# Tuning a minibinder against a winged helix-turn-helix regulator

The target was a winged helix-turn-helix transcriptional regulator from an Anaerolineae bacterium.

Target sequence: MEDLSHSDAERQADIFSVLSNPKRILILRALAEGELSVGDVAQMVDISMQNASHHLRLMKDKGILIRHRKGQSIFYQIAAPEIVAGILEMDPDPAELKDE

Starting minibinder: SLAEIFREQFLVFYKIFEAAQNGADEDEIFELLTDAKYELYDKLIEFFKEEDEDGVLSEDEIEDKADAAFNIFMAAFKEFKRAELAQ

The two are predicted to dock like this:
Amino acid sequence: MEDLSHSDAERQADIFSVLSNPKRILILRALAEGELSVGDVAQMVDISMQNASHHLRLMKDKGILIRHRKGQSIFYQIAAPEIVAGILEMDPDPAELKDE
Amino acid sequence: SLAEIFREQFLVFYKIFEAAQNGADEDEIFELLTDAKYELYDKLIEFFKEEDEDGVLSEDEIEDKADAAFNIFMAAFKEFKRAELAQ
Repeated sequence: MEDLSHSDAERQADIFSVLSNPKRILILRALAEGELSVGDVAQMVDISMQNASHHLRLMKDKGILIRHRKGQSIFYQIAAPEIVAGILEMDPDPAELKDE
Repeated sequence: SLAEIFREQFLVFYKIFEAAQNGADEDEIFELLTDAKYELYDKLIEFFKEEDEDGVLSEDEIEDKADAAFNIFMAAFKEFKRAELAQ
């Protein structure tokens, strides 16, 4: 009946702390359509490669992203889409990004 | 200090460069460089956080400083590699 645990609350707090940064929200929106390389994320979010790598690694360490290597590139994708579904649902299609 | 971070990390990058020159596996070199860049950036973030004793800088401002320092380091190491290969 009551199924609260402190470990679940700590997990949720970790996820919300990741989502409390605008750069990381933009990274999630960029990854909504599938995996991207670190370079692609950096370009889409308009941050340095090293800054993108920093945030992507933080998000992977918290279980939000999965990382894998393809040759000389590192790619990331969303690991737990249900956790971030609310943010992804607010991600407008490309036509709506341009506010008229 | 920033100088100590640069000196320590320069030795790390130098050993990776030396391993590459001595024919180390490309996948191993990629992983070593990736880890070295992460470690350098993390140390720069922590340095600028500690330097901001009053906590007046935003996360973005700290990261801008880390980016600038990271770029200075990488440019210096790139020039070192160029000079070493020209010998």

However plausible they seem, the structures and binding effects described here were computed, not measured.

## Mutant 1

F30L + E31Q + E63K was examined first, and predicted binding was sharply diminished. In the starting design, binder Phe30 lay against target Arg69, Gln72 and Ile74, and Glu31 paired with that arginine. Binder Glu63 paired with target Lys23 and hydrogen-bonded to Asn51 and His55. A lysine facing Lys23 could be repulsive, but the mutant had no reliable docking to confirm this. The starting design remained the current lead.

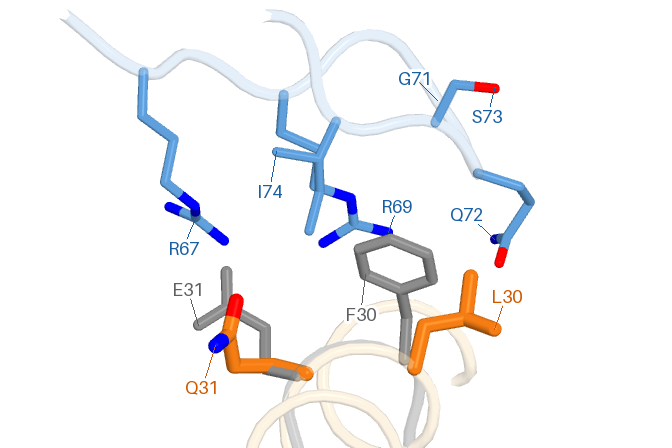
F30L and E31Q overlaid on the earlier pose, with old side chains gray, new ones orange, and target residues including Arg67, Arg69 and Ile74 blue. Here and below, any dashes link polar atoms that lie close in one sampled model; only those that persist from model to model count as bonds in the text.

## Mutant 2

The predicted effect of F30Y + Y38T on binding was unfavorable. Binder Tyr38 had rested on target Ser53 and Arg57, which a short threonine might struggle to reach, while tyrosine at 30 added a hydroxyl to a packed ring. The complex was too uncertain to show which mattered.

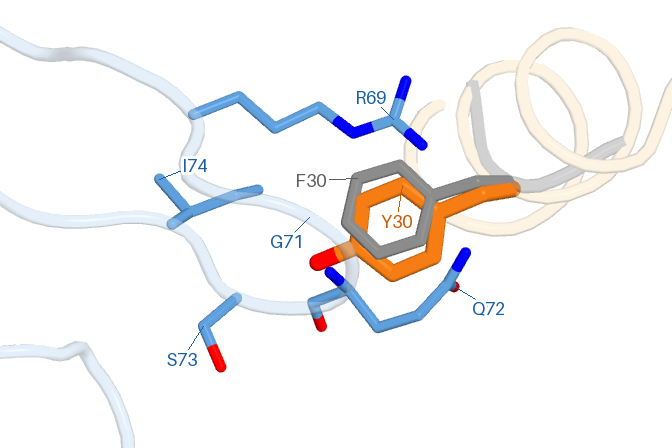
F30Y overlaid on the earlier pose, near target Arg69, Gln72 and Ile74.

## Mutant 3

Relative to the current lead, F30L + Y41S + D60E made the modelled interaction much weaker. Binder Tyr41 had covered target Gln50, Asn51 and His54 and hydrogen-bonded to Asn51, while binder Asp60 paired with target Lys23. No dependable pose emerged. Removing two aromatic rings seemed a likelier cause than lengthening an acid.

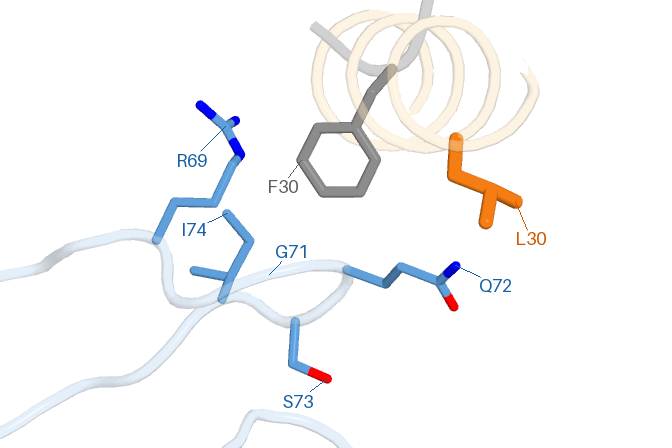
F30L beside target Arg69, Gln72 and Ile74.

## Mutant 4

Applied to the current lead, E26L + Y41R was predicted to disfavor binding strongly. Binder Glu26 had only grazed target Arg69, so suspicion fell on position 41, where a flexible cation replaced the ring lying against target His54. With the docking unresolved, that remained an inference.

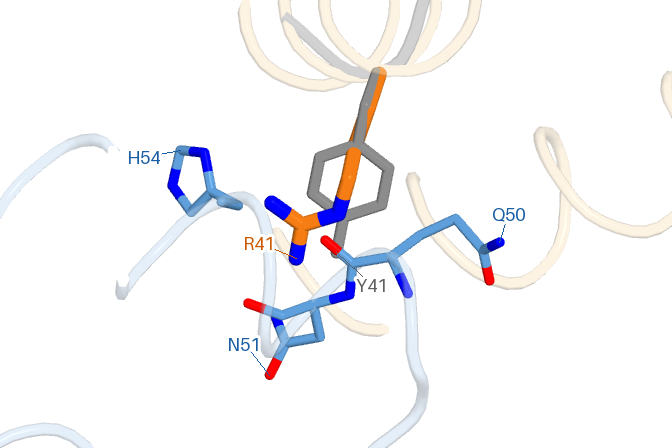
Y41R overlaid on the earlier pose, near target Gln50, Asn51 and His54.

## Mutant 5

With E59Q + E63A, predicted binding was essentially unaffected. Binder Gln59 kept the glutamate's hydrogen bond to target Asn21 but lost its salt bridge to Arg24. Ala63 gave up the links to target Lys23, Asn51 and His55, only brushing Asn51. Both acids appeared dispensable here, perhaps helped by new contacts from binder Tyr38 and Asp42 to target His54. Neither replacement was kept.

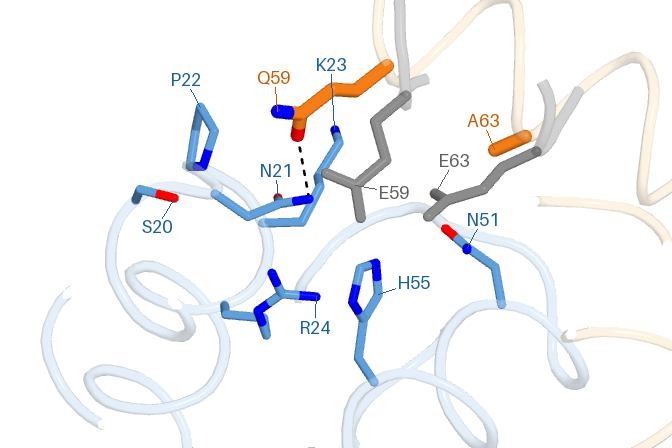
E59Q and E63A among target Asn21, Lys23, Arg24, Asn51 and His55.

## Mutant 6

For D27R + Y41F + I45L + D60P, the computed effect on binding was unfavorable. Binder Asp27 had formed a salt bridge with target Arg69, and Arg27 now put like charges together. Binder Phe41 retained its packing without the hydrogen bond to target Asn51, Leu45 settled on target His54, and Pro60 traded the Lys23 salt bridge for contact with target Pro22. The binder also shifted, pulling Phe30 off its patch, which plausibly contributed to the loss.

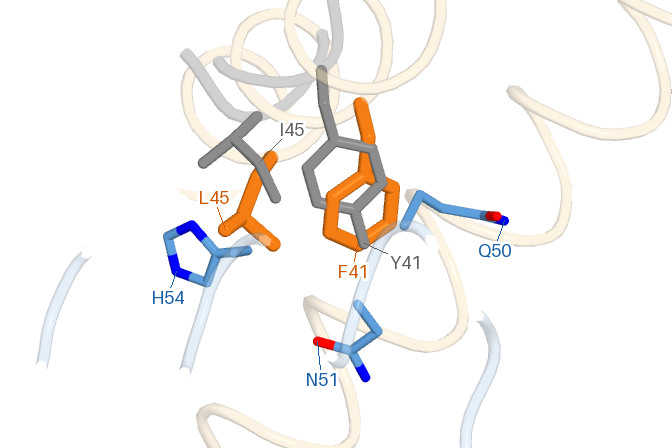
Y41F and I45L beside target Gln50, Asn51 and His54.

## Mutant 7

Compared with the current lead, Y41W + I45V + E59G + E63N gave a far weaker predicted interaction. It altered both binder residues near target His54, at 41 and 45, and removed the acids facing target Arg24 and Lys23. Since mutant 5 had tolerated losing those charges, the bulky tryptophan or a helix-loosening glycine was more suspect, though no trustworthy pose was available.

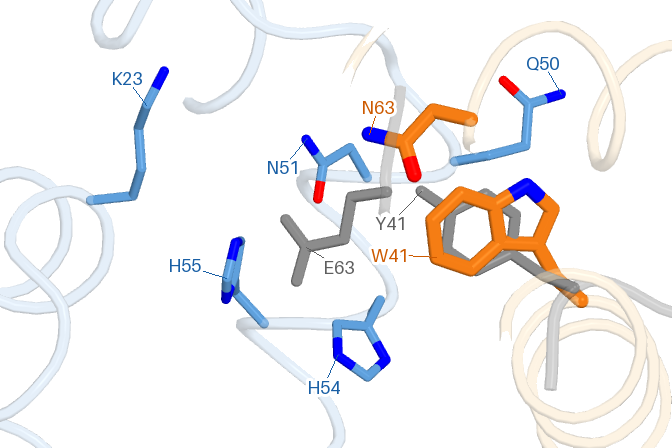
Y41W and E63N with target Lys23, Gln50, Asn51, His54 and His55.

## Mutant 8

F30N + Y41H + D60E heavily disfavored binding in the calculations. The acid facing target Lys23 was preserved, but the binder's rings against target Ile74 and His54 gave way to smaller, more polar groups. Lost packing was a reasonable guess, although the binder could not be placed with confidence.

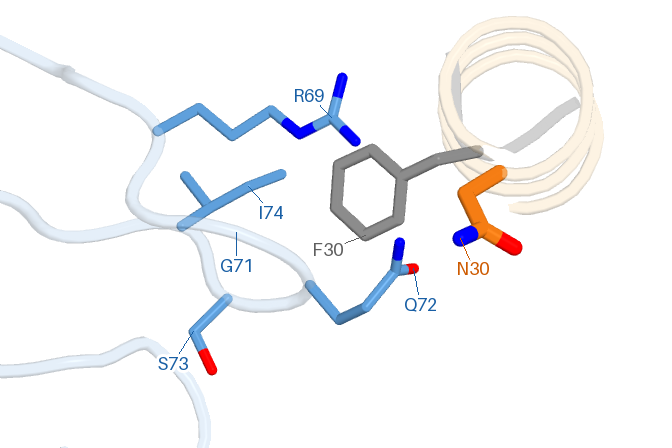
F30N overlaid on the earlier pose, near target Arg69, Gln72 and Ile74.

## Mutant 9

Next came E26D + Y38L + E63Q, and predicted binding was greatly diminished. The replacements shortened a peripheral binder acid, removed the ring on target Ser53 and Arg57, and neutralized a partner of target Lys23. No convincing complex formed, and the old contacts did not readily explain so large a drop.

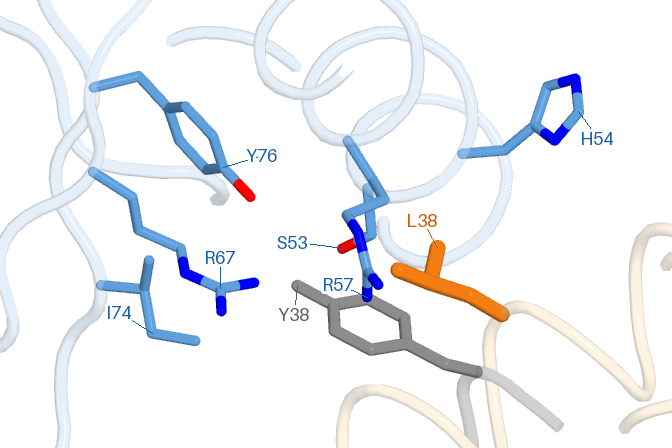
Y38L near target Ser53, His54, Arg57 and Arg67.

## Mutant 10

The modelled effect of T34F + K37Q + Y38I on binding was favorable. Binder Thr34 had hardly reached target Arg67 and Ile74, whereas Phe34 packed against Ile74. Ile38 touched target Ser53 and Arg57 more lightly than the tyrosine had, and position 37 made no lasting contact before or after. Binder Asp67 and Asn71 gained hydrogen bonds to target Gln50. Covering the hydrophobic isoleucine was an attractive explanation, though not separately tested. This became the current lead.

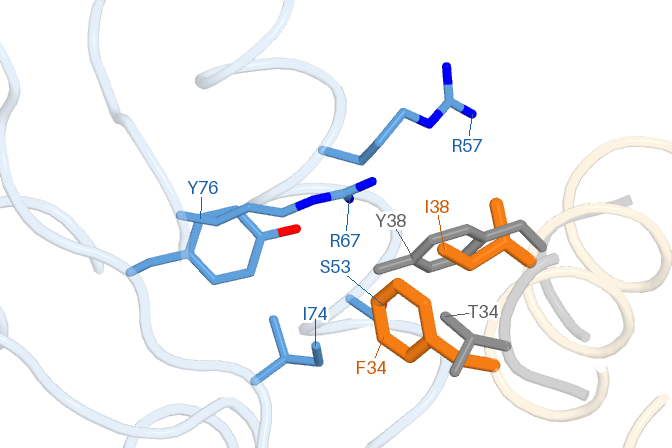
Y38I and T34F with target Ser53, Arg57, Arg67 and Ile74.

## Mutant 11

Against the current lead, Y41N + E63L made the predicted interaction neither appreciably stronger nor weaker. Binder Asn41 retained only the packing on target Gln50, while Leu63 abandoned the glutamate's polar contacts and leaned on target His54, perhaps standing in for the missing ring. Binder Asp60 and Asp64 found hydrogen bonds to target Asn21 and Asn51, as those to Gln50 disappeared. The pair was not adopted.

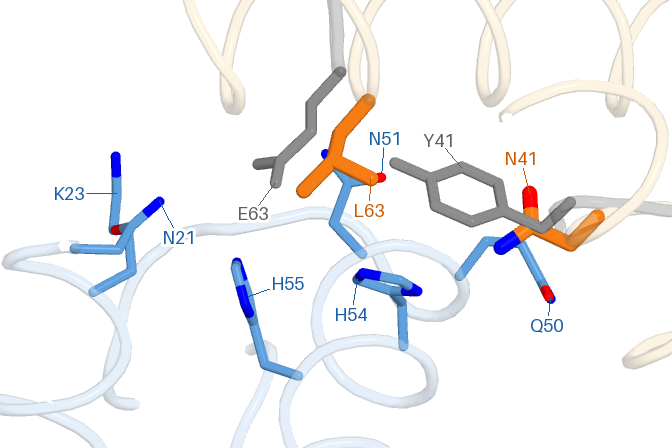
E63L and Y41N near target Lys23, Gln50, Asn51 and His54.

## Mutant 12

Added to the current lead, A19L + E39D + I45L + D60R was predicted to favor binding. Binder Asp39 formed a salt bridge with target Arg57 that the longer glutamate had not, and Leu45 packed on target His54, which isoleucine had only skimmed. Arg60 lost the pairing with target Lys23, and position 19 stayed out of contact. Binder Phe34 also reached target Val38, and Ile38 settled onto target Ser53. Together these gains seemingly outweighed the losses, and all four replacements entered the current lead.

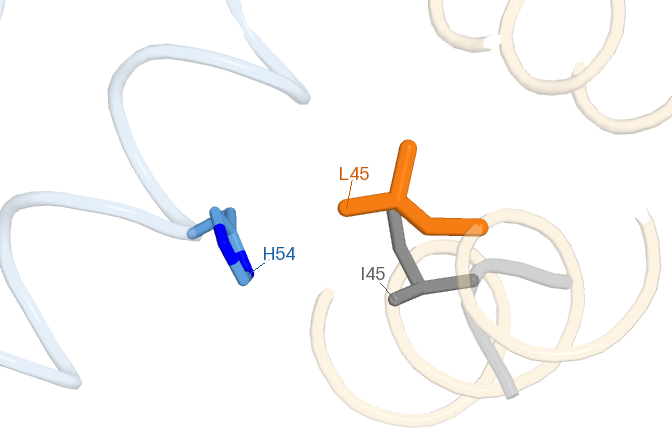
I45L beside target His54.

## Mutant 13

When D27H + D35Y + D39Y + E63K was examined, computed binding fell steeply. Each replacement removed a binder acid from a salt bridge: Asp27 with target Arg69, Asp35 with Arg57 and Arg67, Asp39 with Arg57, and Glu63 with Lys23. No credible docking remained, as one might expect after stripping so much negative charge opposite a basic surface.

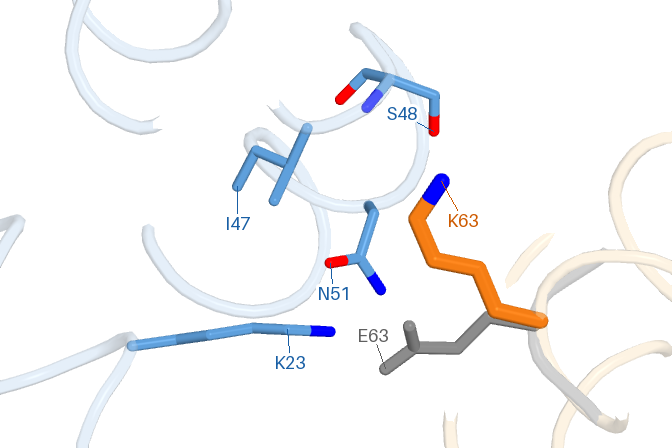
E63K overlaid on the earlier pose, near target Lys23, Ser48 and Asn51.

## Mutant 14

The predicted effect of I38D + D39E + E46K + E63D on binding was very unfavorable. Binder Asp38 gained a hydrogen bond to target Ser53 and a salt bridge to Arg57, but Glu39 lost its own link to that arginine, and binder Phe34 left target Val38. Asp63 preserved the glutamate's contacts, and position 46 had no stable partner either way. Enclosing a charge in place of isoleucine may have cost more than the new bonds repaid.

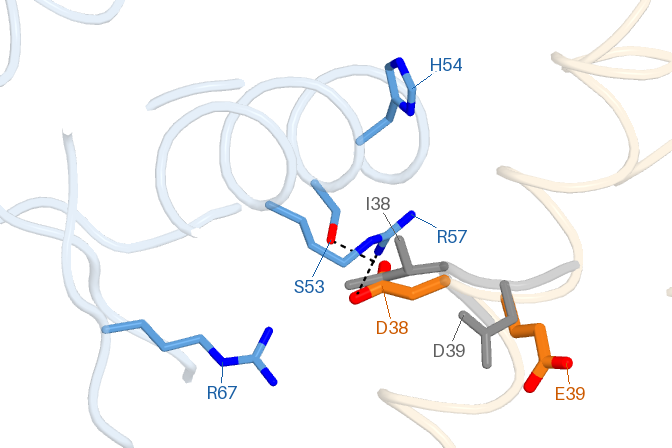
I38D and D39E with target Ser53, His54, Arg57 and Arg67.

## Mutant 15

Relative to the current lead, D27E + I38V + D42V + E59L left the modelled interaction about as strong. Binder Glu27 still paired with target Arg69, and Val38 still packed on target Ser53 and Arg57, adding His54. Val42 exchanged polar bonds to target His54 and Arg57 for packing on the histidine, which binder Leu45 vacated. Leu59 lost a salt bridge to target Lys23, while binder Glu26 gained one to Arg69. The trades apparently balanced, and none was retained.

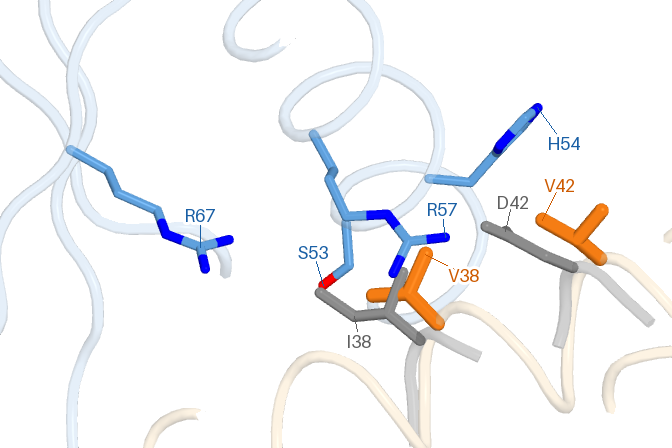
I38V and D42V with target Ser53, His54, Arg57 and Arg67.

## Mutant 16

Introduced into the current lead, F30Q + D67V strongly disfavored predicted binding. It removed both the binder's ring against target Arg69, Gln72 and Ile74 and the hydrogen bond from binder Asp67 to target Ser48. The pose was unreliable, and either loss could have been responsible.

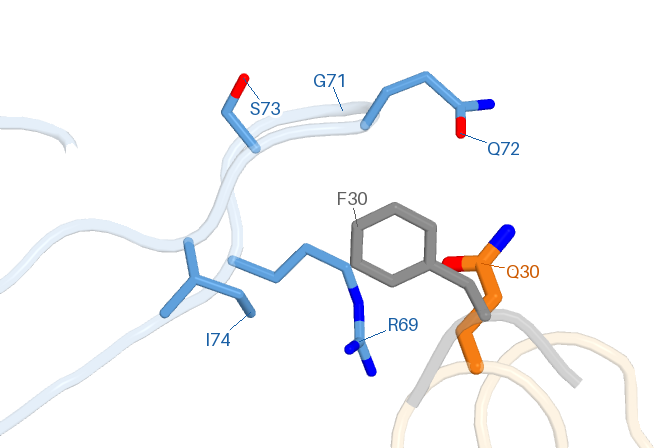
F30Q beside target Arg69, Gln72 and Ile74.

## Mutant 17

With F30V + F70V, predicted binding was diminished. Binder Val30 still touched target Arg69 but no longer reached Gln72 or Ile74, while Val70 kept the phenylalanine's contact with target Gln50. This pointed to a need for a broad side chain at 30, although shrinking 70 may also have contributed.

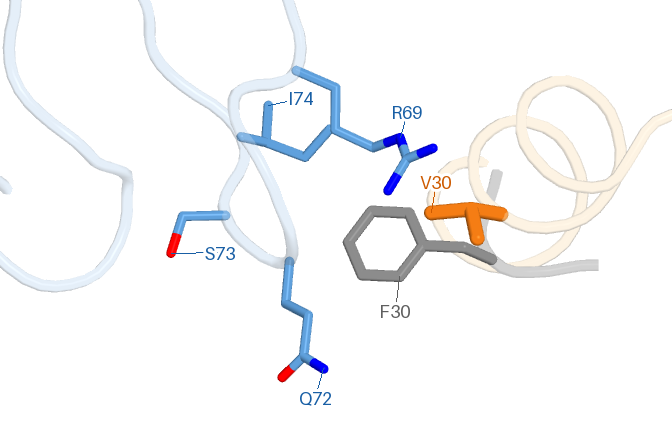
F30V with target Arg69, Gln72, Ser73 and Ile74.

## Mutant 18

For L33K + D42E, the computed effect on binding was favorable. Binder Glu42 kept the aspartate's hydrogen bond to target His54 and salt bridge to Arg57, and also packed against the histidine, presumably thanks to its extra methylene. Position 33 made no persistent target contact before or after, though an indirect effect was possible. Both replacements joined the current lead.

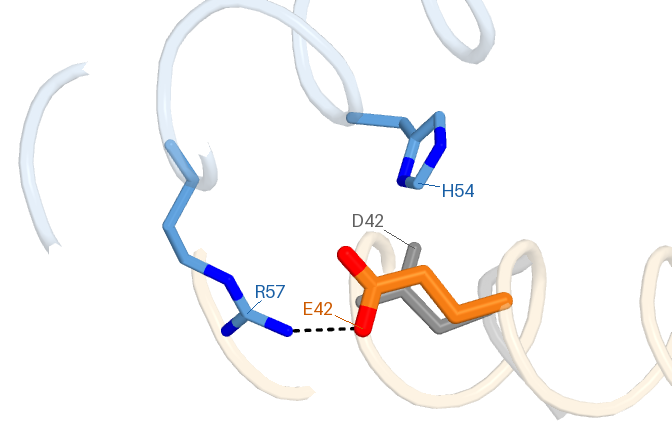
D42E with target His54 and Arg57.

## Mutant 19

Compared with the current lead, F34M + L45F + F70R made the predicted interaction much weaker. Binder Phe34 had spanned target Val38, Arg67 and Ile74, Leu45 had lightly touched target His54, and Phe70 had rested on target Gln50. Exchanging two packed rings for flexible chains, or crowding His54, might explain the drop, but no well-defined pose emerged to decide.

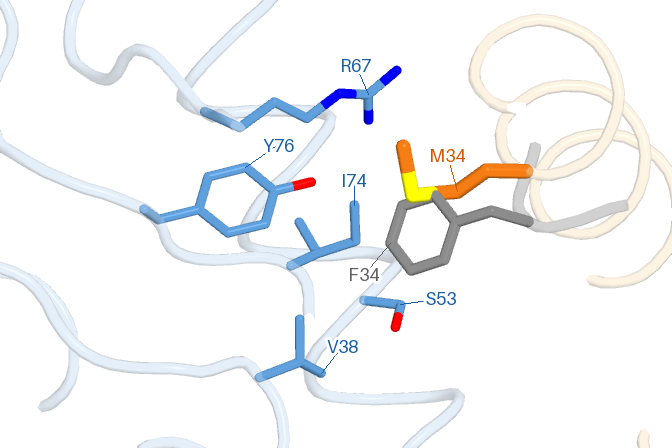
F34M near target Val38, Arg67 and Ile74.

## What the predictions favored

The best design was mutant 18, carrying A19L + L33K + T34F + K37Q + Y38I + E39D + D42E + I45L + D60R. Its interface was confidently modelled, and its predicted binding was far better than that of the starting design.

Final minibinder: SLAEIFREQFLVFYKIFELAQNGADEDEIFELKFDAQIDLYEKLLEFFKEEDEDGVLSEREIEDKADAAFNIFMAAFKEFKRAELAQ

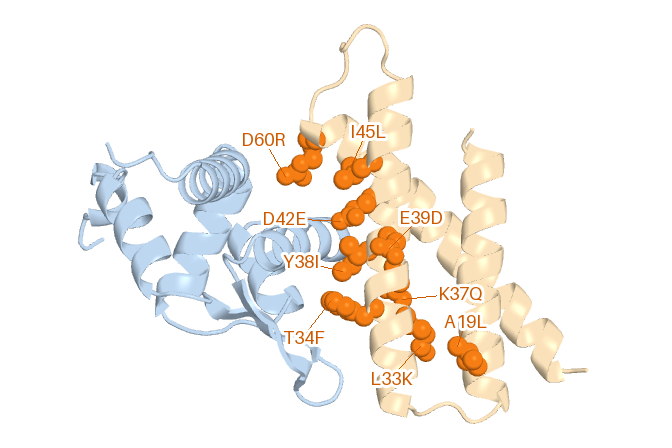
The whole final complex, with the target pale blue, the binder pale orange, and side chains that differ from the start as orange spheres.

The predictions favored a row of packing residues along the binder's second helix. Phe30 and Phe34 shared target Ile74 and lay against Arg69 and Arg67, respectively. Every mutant that replaced either phenylalanine fared worse, though always alongside other replacements. Next to Phe34, binder position 38 suited isoleucine or valine against target Ser53 and Arg57. Binder Tyr41 was the safest cover for target Gln50, Asn51 and His54, with asparagine tolerated in combination with Leu63.

Around that row, the models favored acids facing the target's arginines: binder Asp27 for Arg69, Glu31 and Asp35 for Arg67, and Asp35, Asp39 and Glu42 for Arg57. Reach seemed to matter, with the shorter acid preferred at 39 and the longer at 42, where it also packed on target His54.

On the binder's third helix, Asp67 and Phe70 met target Ser48 and Gln50, and were best left in place. Binder Glu59 and Glu63 paired with target Lys23, but the acids at 59, 60 and 63 could each be lost in some combinations. The predictions argued against shrinking the central rings, putting a charge at binder 38, or placing cations at 27 and 63, directly opposite target Arg69 and Lys23.